Researcher: The binder covers a patch of helices and loops on methylated-DNA-[protein]-cysteine S-methyltransferase DNA binding domain-containing protein, a surface that mixes charged and hydrophobic side chains.

The target sequence: MTHLDKEDFRRGVYDVVRSIPYGRATSYGAIAKAIGYPNMSRLVGRVMGECNSTISGIPAHRVVNSQGVLSAKEAFGNSNEMQKLLEEEGVNIINDRIINWKKVFWDPTEELTIE

The starting minibinder, 79 residues long: HKEARRLRKLAKKYLKKHMAARKELGLENVQEPEDADDIPEEELSPEERTARHYARKFATKQKKLIKLLLKMHREGLQQ

The two are predicted to dock like this:
């Protein structure tokens, strides 16, 4: 394999994001690690941007940065939509940051298929 | 459940091996460009060749395991 298969990368990202449980969130870096590309978190961010404009029904609001910050909130049409979607799931947010981030954080390499 | 735990442990093992190899090369925090695989091997330093080798080796193994885990997870959600 001499070239990154971008379609397979994108598909892997979507598959992980679809698996994030209600009321939990993960990070761009955790997704990148889970799909075998631990140092490509920037590309995960670009794929998530495409997701918001291309595919409905993917819980893109459950993907935040490694510190629990809603860094992608402007991609949701209005800047409050991402926060609203997370709050509807019981995730508390103050100043664009998830409260109790360690409890909310879902790491796919540790937690896939536990529950 | 037991098979899922085994696959998770194997996938995590390959991730750890990949990250350890990058750490030995001083590359642990370096973002990998999306077009890195397009660079001919002869244009890479020895360290970059080694890093690309391990990235491909462990990524391929990990990716297969993660795809299986994701499939099992989706099937568990559809009941």
């Amino acid at each position: 394999m001499t070239h990154l298969d971008k379609e397979d990368f994108r598909r892997g990202v979507y598959d992980v994001v679809r698996s994030i449980p209600y009321g939990r969130a993960t990070s761009y870096g955790a997704i990148a690690k889970a799909i075998g590309y631990p140092n490509m978190s920037r590309l995960v961010g670009r794929v998530m941007g495409e997701c918001n404009s291309t595919i409905s029904g993917i819980p893109a609001h459950r993907v935040v940065n490694s510190q629990g910050v809603l860094s992608a909130k402007e991609a949701f049409g209005n800047s409050n939509e991402m926060q609203k979607l997370l709050e509807e799931e019981g995730v508390n947010i103050i100043n664009d940051r998830i409260i109790n981030w360690k409890k909310v954080f879902w790491d796919p390499t540790e937690e896939l298929t536990i529950e | 459940h037991k098979e899922a735990r085994r696959l998770r442990k194997l996938a995590k093992k390959y991730l750890k091996k990949h990250m350890a190899a990058r750490k030995e090369l001083g590359l642990e925090n370096v973002q990998e460009p999306e077009d890195a695989d397009d660079i001919p091997e002869e244009e890479l330093s020895p360290e970059e060749r080694t890093a690309r080798h391990y990235a491909r080796k462990f990524a391929t193994k990990q990716k297969k395991l993660i795809k299986l885990l994701l499939k099992m997870h989706r099937e568990g959600l559809q009941q």

How is each change judged?

Modeller: Structures and outcomes alike are computed, with each effect called from a model's assessment of the interface and nothing measured in a lab. Each step is compared with the working design, the best so far.

Researcher: What does D37S+L70K do?

Modeller: It ranks far worse. The binder's loop residue Asp37 touches target His3 and hydrogen-bonds to the target's Leu4 backbone, while Leu70, in binder helix 2, rests against target Asp15, Val16 and Leu112. The variant has no reliable pose, and this step cannot separate the two changes.

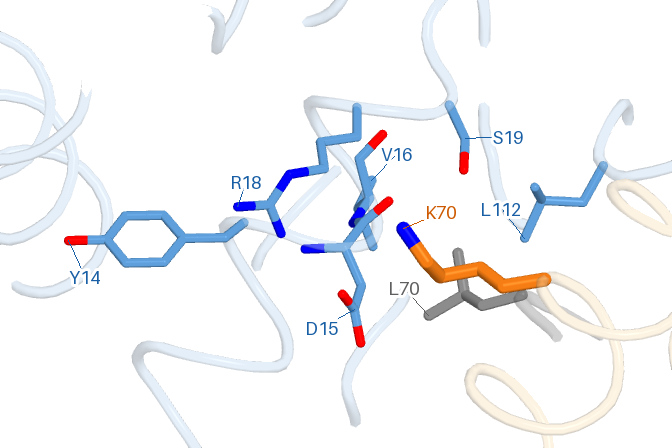
L70K laid onto the earlier design's pose near target Asp15, Val16 and Leu112, with the old side chain gray, the new one orange and target residues blue. Only one of the repeated predictions is pictured each time, with dashes for its possible hydrogen bonds; the text follows the consensus of the predictions, so the two can differ.

Researcher: And L70H alone?

Modeller: It is expected to hurt greatly. Histidine's contacts are uncertain, but both replacements are more polar than leucine, suggesting that the patch at target Val16 and Leu112 prefers a hydrophobic partner.

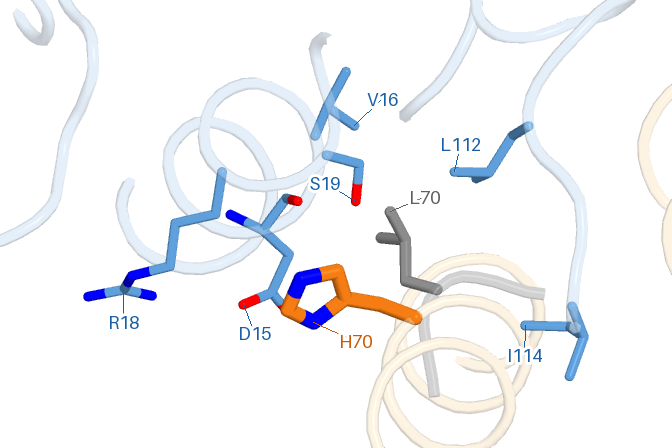
L70H beside target Asp15, Val16, Ser19 and Leu112.

Researcher: What about L15I, in helix 1?

Modeller: That is a poorer predicted binder. Binder Leu15 lies against target Lys33. Isoleucine branches closer to the backbone and may fit less well, though its placement is unresolved.

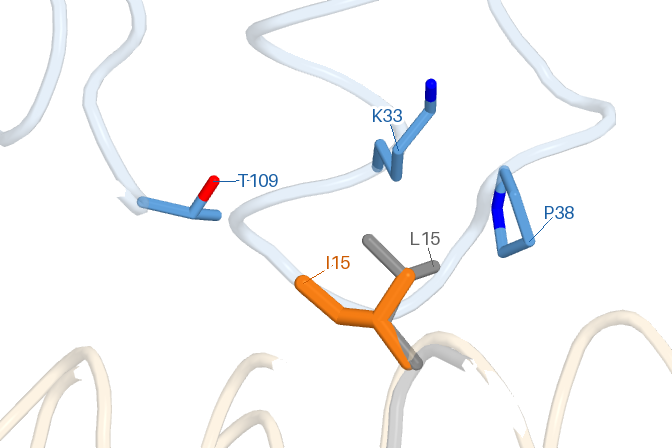
L15I with target Lys33, Pro38 and Thr109.

Researcher: How does R56H fare, in helix 2?

Modeller: It is predicted to impair binding. Binder Arg56 touches target Thr2 and hydrogen-bonds to its backbone. No dependable structure emerges, but histidine may be too short to do the same.

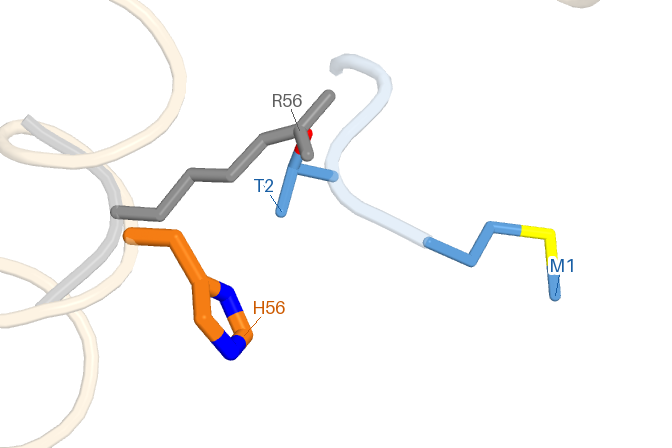
R56H near target Met1 and Thr2.

Researcher: K63A, on the same helix?

Modeller: It ranks worse. Binder Lys63 forms a salt bridge with target Asp8 and a hydrogen bond with target Tyr37. The new pose is uncertain, but alanine's methyl group can make neither, which probably explains the loss.

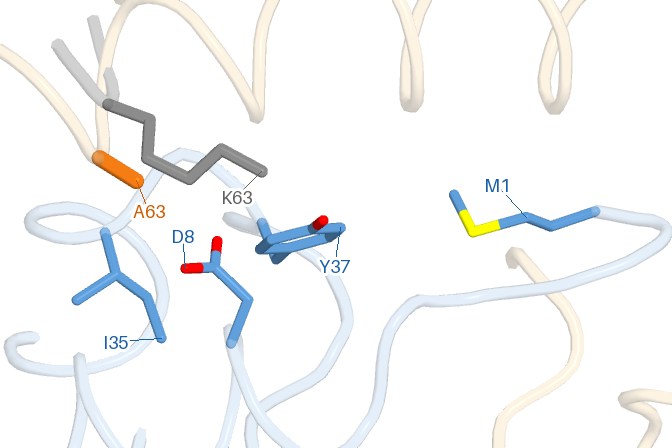
K63A with target Asp8, Ile35 and Tyr37.

Researcher: What of N29Q, in the loop?

Modeller: This is expected to hurt. Binder Asn29 only grazes target Asn39, and the variant cannot be placed reliably, so the contacts don't explain the result.

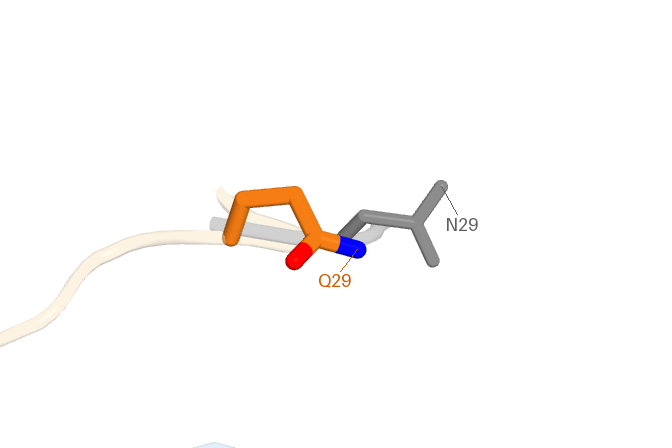
N29Q, with no target residue close enough to draw.

Researcher: And K67Y, in helix 2?

Modeller: It gives a much poorer predicted binder. Binder Lys67, like Lys63, pairs with target Asp8. Where tyrosine would sit is unclear; losing the charge and adding a bulky ring could both matter.

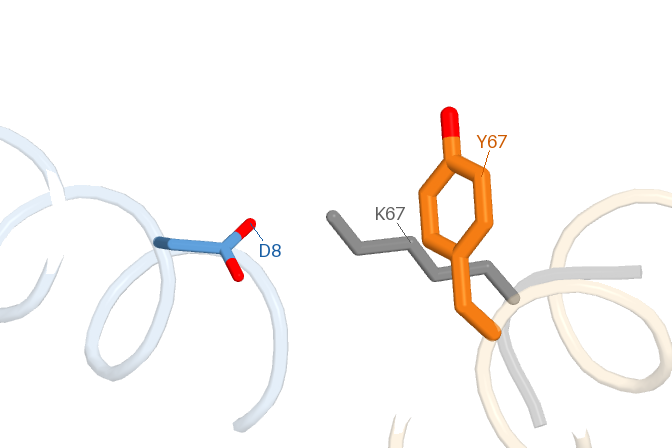
K67Y beside target Asp8.

Researcher: What happens with E32L, in the loop?

Modeller: The design ranks worse. Binder Glu32 leans on target Asn39, and their backbones share a hydrogen bond. Leucine could in principle keep that bond, so it may disturb the loop instead, but there is no trustworthy pose to check.

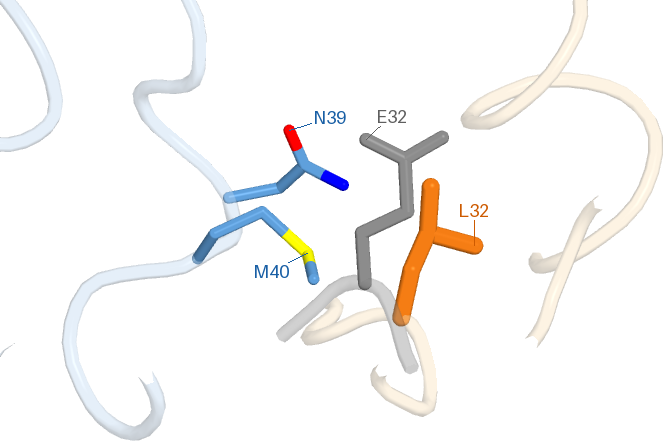
E32L near target Asn39 and Met40.

Researcher: K12R, in helix 1?

Modeller: It is predicted to impair binding. Binder Lys12 lies against target Glu110 in a salt bridge. Arginine's contacts are unresolved, but it keeps the charge, which points to size or shape as the problem.

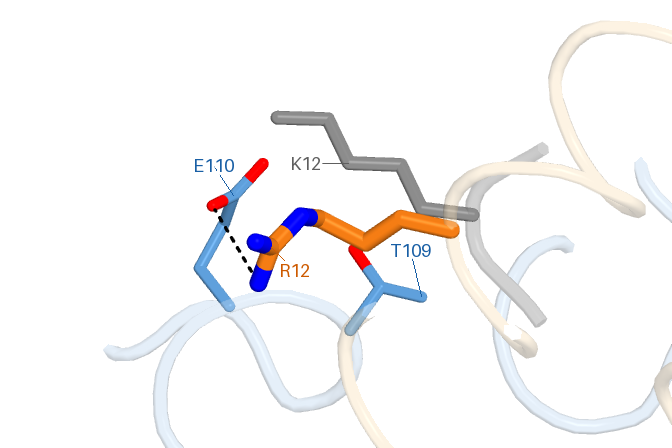
K12R with target Thr109 and Glu110.

Researcher: And H18R, further along?

Modeller: That ranks far worse. Binder His18 sits against target Pro38. A long, charged side chain may suit this spot less than a compact ring, although the variant has no clear bound arrangement.

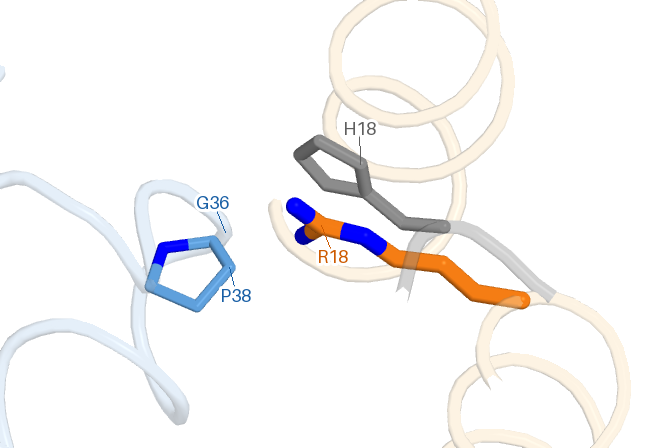
H18R beside target Gly36 and Pro38.

Researcher: How about P33S+E34R, in the loop?

Modeller: The pair is expected to hurt. Binder Pro33 just brushes target Met40, while binder Glu34 touches target Lys6 and Leu43 and forms a salt bridge with target Arg46. Arginine could be repelled here, and serine could loosen the loop. The pose is uncertain, and neither change is isolated.

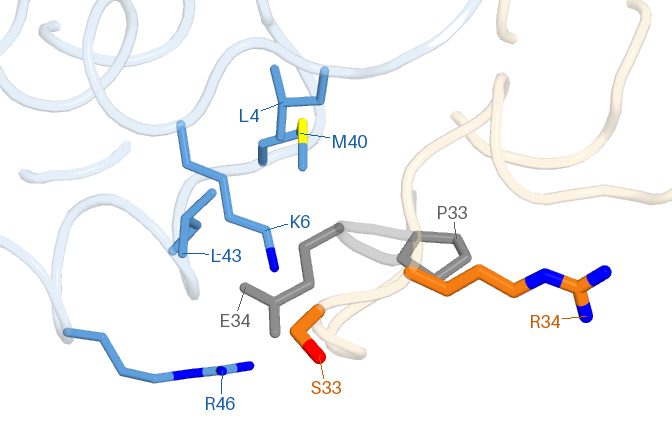
P33S+E34R laid onto the earlier design's pose, with target Lys6, Met40, Leu43 and Arg46.

Researcher: What does L15A do?

Modeller: It ranks worse. Its placement is unreliable, but alanine offers less surface to target Lys33. Together with L15I, this suggests that leucine's reach and shape both matter.

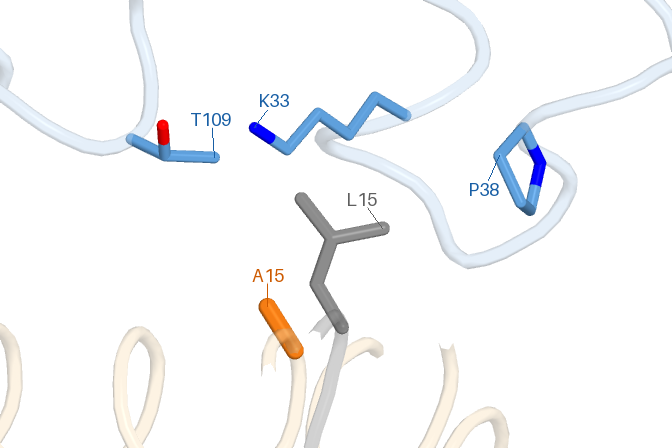
L15A near target Lys33, Pro38 and Thr109.

Researcher: And Q62T, in helix 2?

Modeller: It is a poorer predicted binder, so the working design is still the starting sequence. Binder Gln62 hydrogen-bonds to the backbone of target Lys33 and Ala34 and touches target Gly36. Threonine probably cannot reach as far, though its contacts are unknown.

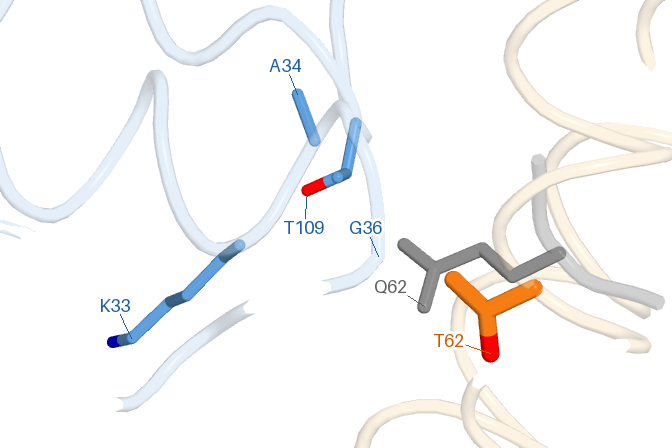
Q62T with target Lys33, Ala34 and Gly36.

Researcher: What about D37E+A59R?

Modeller: The pair is predicted to improve binding and enters the working design. In binder helix 2, Ala59 only touches target Gly36; arginine keeps that contact, hydrogen-bonds to the glycine's backbone and reaches target Tyr37. In the binder's loop, Glu37 gives up aspartate's contacts with target His3 and Leu4 and merely skims target Thr2. Binder Met19 also settles against target Lys33, and binder Lys63 against target Tyr37. Arginine's added reach is a plausible explanation, but neither change can be credited alone.

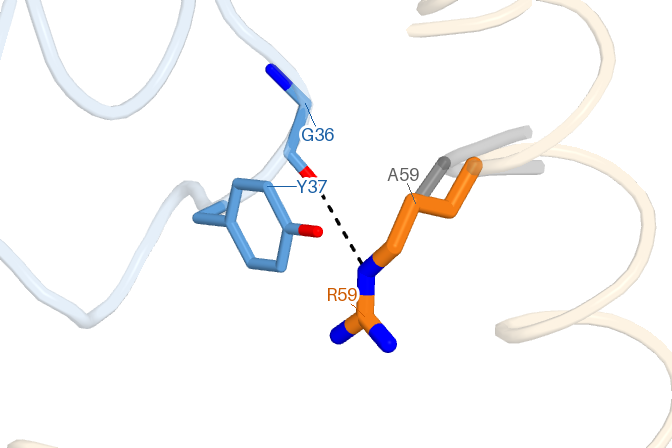
A59R beside target Gly36 and Tyr37.

Researcher: How does I66W fare, in helix 2?

Modeller: It ranks far worse and is dropped. Binder Ile66 rests on target Ala34. Tryptophan yields no reliable pose, and its rigid double ring may be too large for the space.

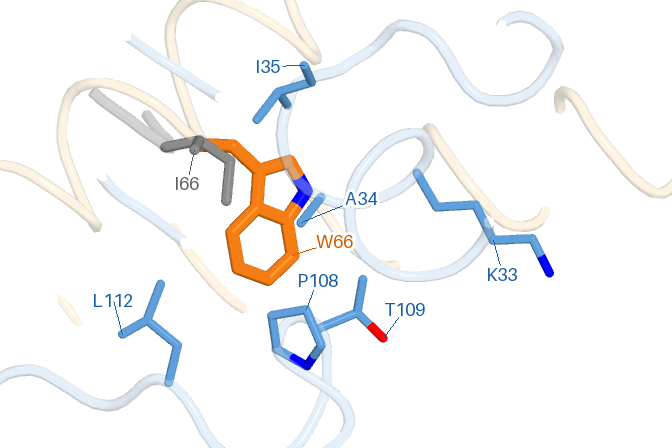
I66W among target Ala34, Pro108, Thr109 and Leu112.

Researcher: And I66M?

Modeller: It is expected to help and is carried forward. Methionine keeps the contact with target Ala34, while binder Glu32 stops leaning on target Asn39. Those contacts don't explain the gain, but a flexible, unbranched chain may fit better than either isoleucine or tryptophan.

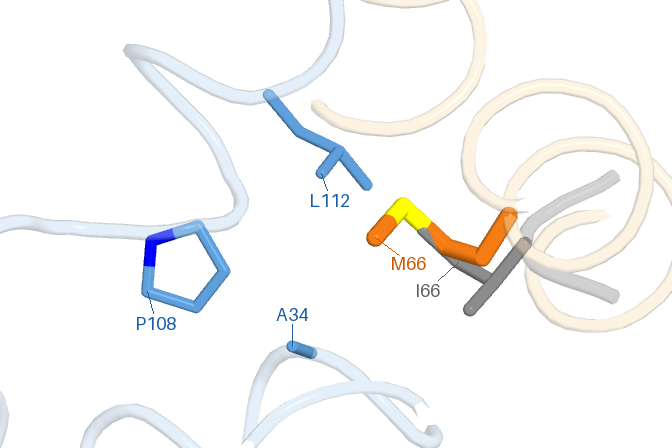
I66M with target Ala34, Pro108 and Leu112.

Researcher: What does Q31H do in the loop?

Modeller: It is predicted to impair binding, so glutamine stays. In the working design, binder Gln31 hydrogen-bonds to the target's Ser41 side chain and its Ser41 and Arg42 backbone, and lies against that arginine. Histidine only brushes target Asn39, Met40 and Arg42. The backbone hydrogen bonds from binder Glu28 and Glu32 to target Asn39 also disappear, suggesting that glutamine anchors this stretch of loop.

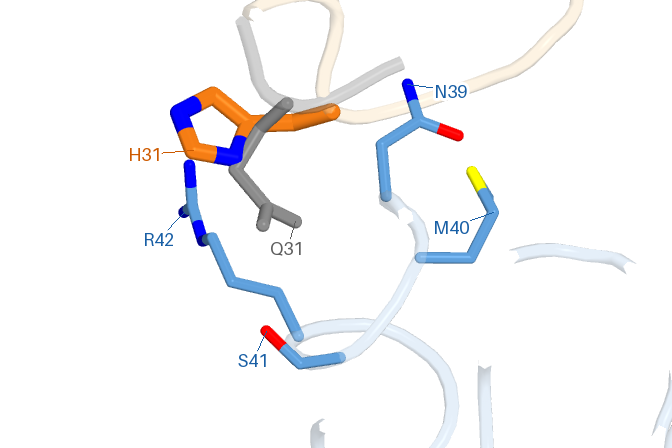
Q31H near target Asn39, Met40, Ser41 and Arg42.

Researcher: And E32W, next to it?

Modeller: That is a far poorer predicted binder and is not kept. Binder Glu32 has its backbone bond to target Asn39 and now rests on target Met40. Tryptophan loses both, hardly reaching the asparagine. As with leucine, a hydrophobic replacement may unsettle the loop.

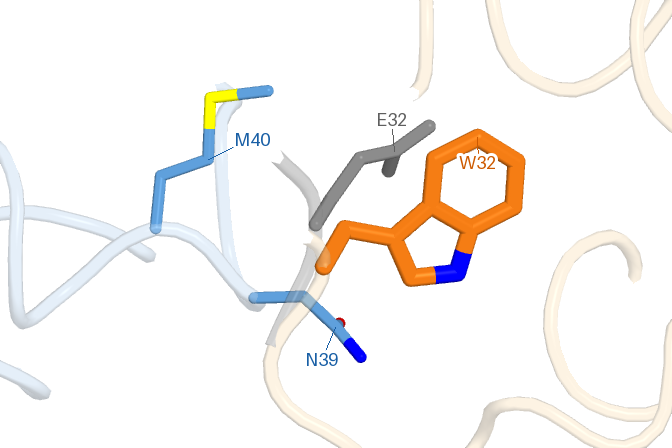
E32W beside target Asn39 and Met40.

Researcher: What about R8K, in helix 1?

Modeller: It ranks far better and joins the working design. Binder Arg8 touches target Thr109 and Glu110 and hydrogen-bonds to the backbone of target Glu110 and Leu112. Lysine trades these for a salt bridge with target Glu110. Binder Phe58 gains contact with target Lys33 and Gly36, and binder His18 leaves target Pro38 to hydrogen-bond with target Asn39. Binder Lys12 loses its close packing with target Glu110, and binder Glu28 its backbone bond to target Asn39. The gain may therefore reflect a wider resettling as well as the new salt bridge.

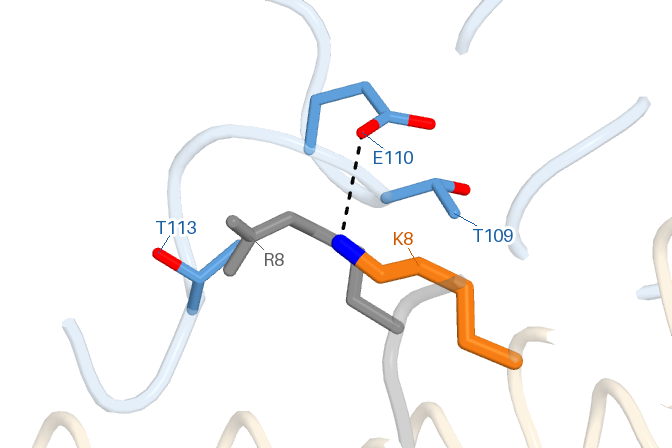
R8K with the old binder laid onto the new pose, near target Thr109, Glu110 and Thr113.

Researcher: Which design is best overall?

Modeller: The one carrying R8K+D37E+A59R+I66M. It ranks far better than the start, and its interface is predicted with confidence.

Its sequence: HKEARRLKKLAKKYLKKHMAARKELGLENVQEPEDAEDIPEEELSPEERTARHYARKFRTKQKKLMKLLLKMHREGLQQ

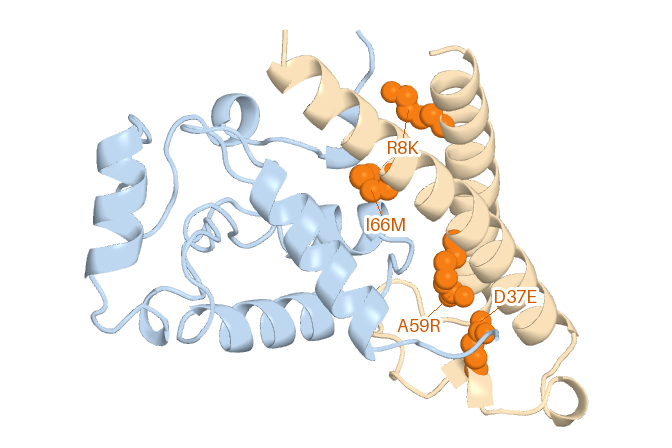
The whole final complex, with the target pale blue, the binder pale orange and side chains that differ from the start as orange spheres.

Researcher: So what does this target want from a binder?

Modeller: The predictions favor lysines facing its acidic residues: binder positions 8 and 12 at target Glu110, and 63 and 67 near target Asp8. They favor hydrophobic side chains of a particular shape, with leucine at 15 against target Lys33, methionine at 66 on target Ala34 and leucine at 70 beside target Leu112.

The target's exposed backbone appears to suit long hydrogen-bond donors: binder Gln31, Gln62 and Arg59, though the arginine is supported only together with Glu37. The predictions also favor keeping binder His18, Asn29, Glu32 and Arg56, along with Pro33 and Glu34, whose acidic side chain meets target Lys6 and Arg46.

They disfavor large rings at binder positions 32, 66 and 67, polar residues at 70, arginine at 18 and shorter side chains at 56, 62 and 63. Even swaps between similar residues deserve care, since leucine ranks above isoleucine at 15, and lysine above arginine at both 8 and 12.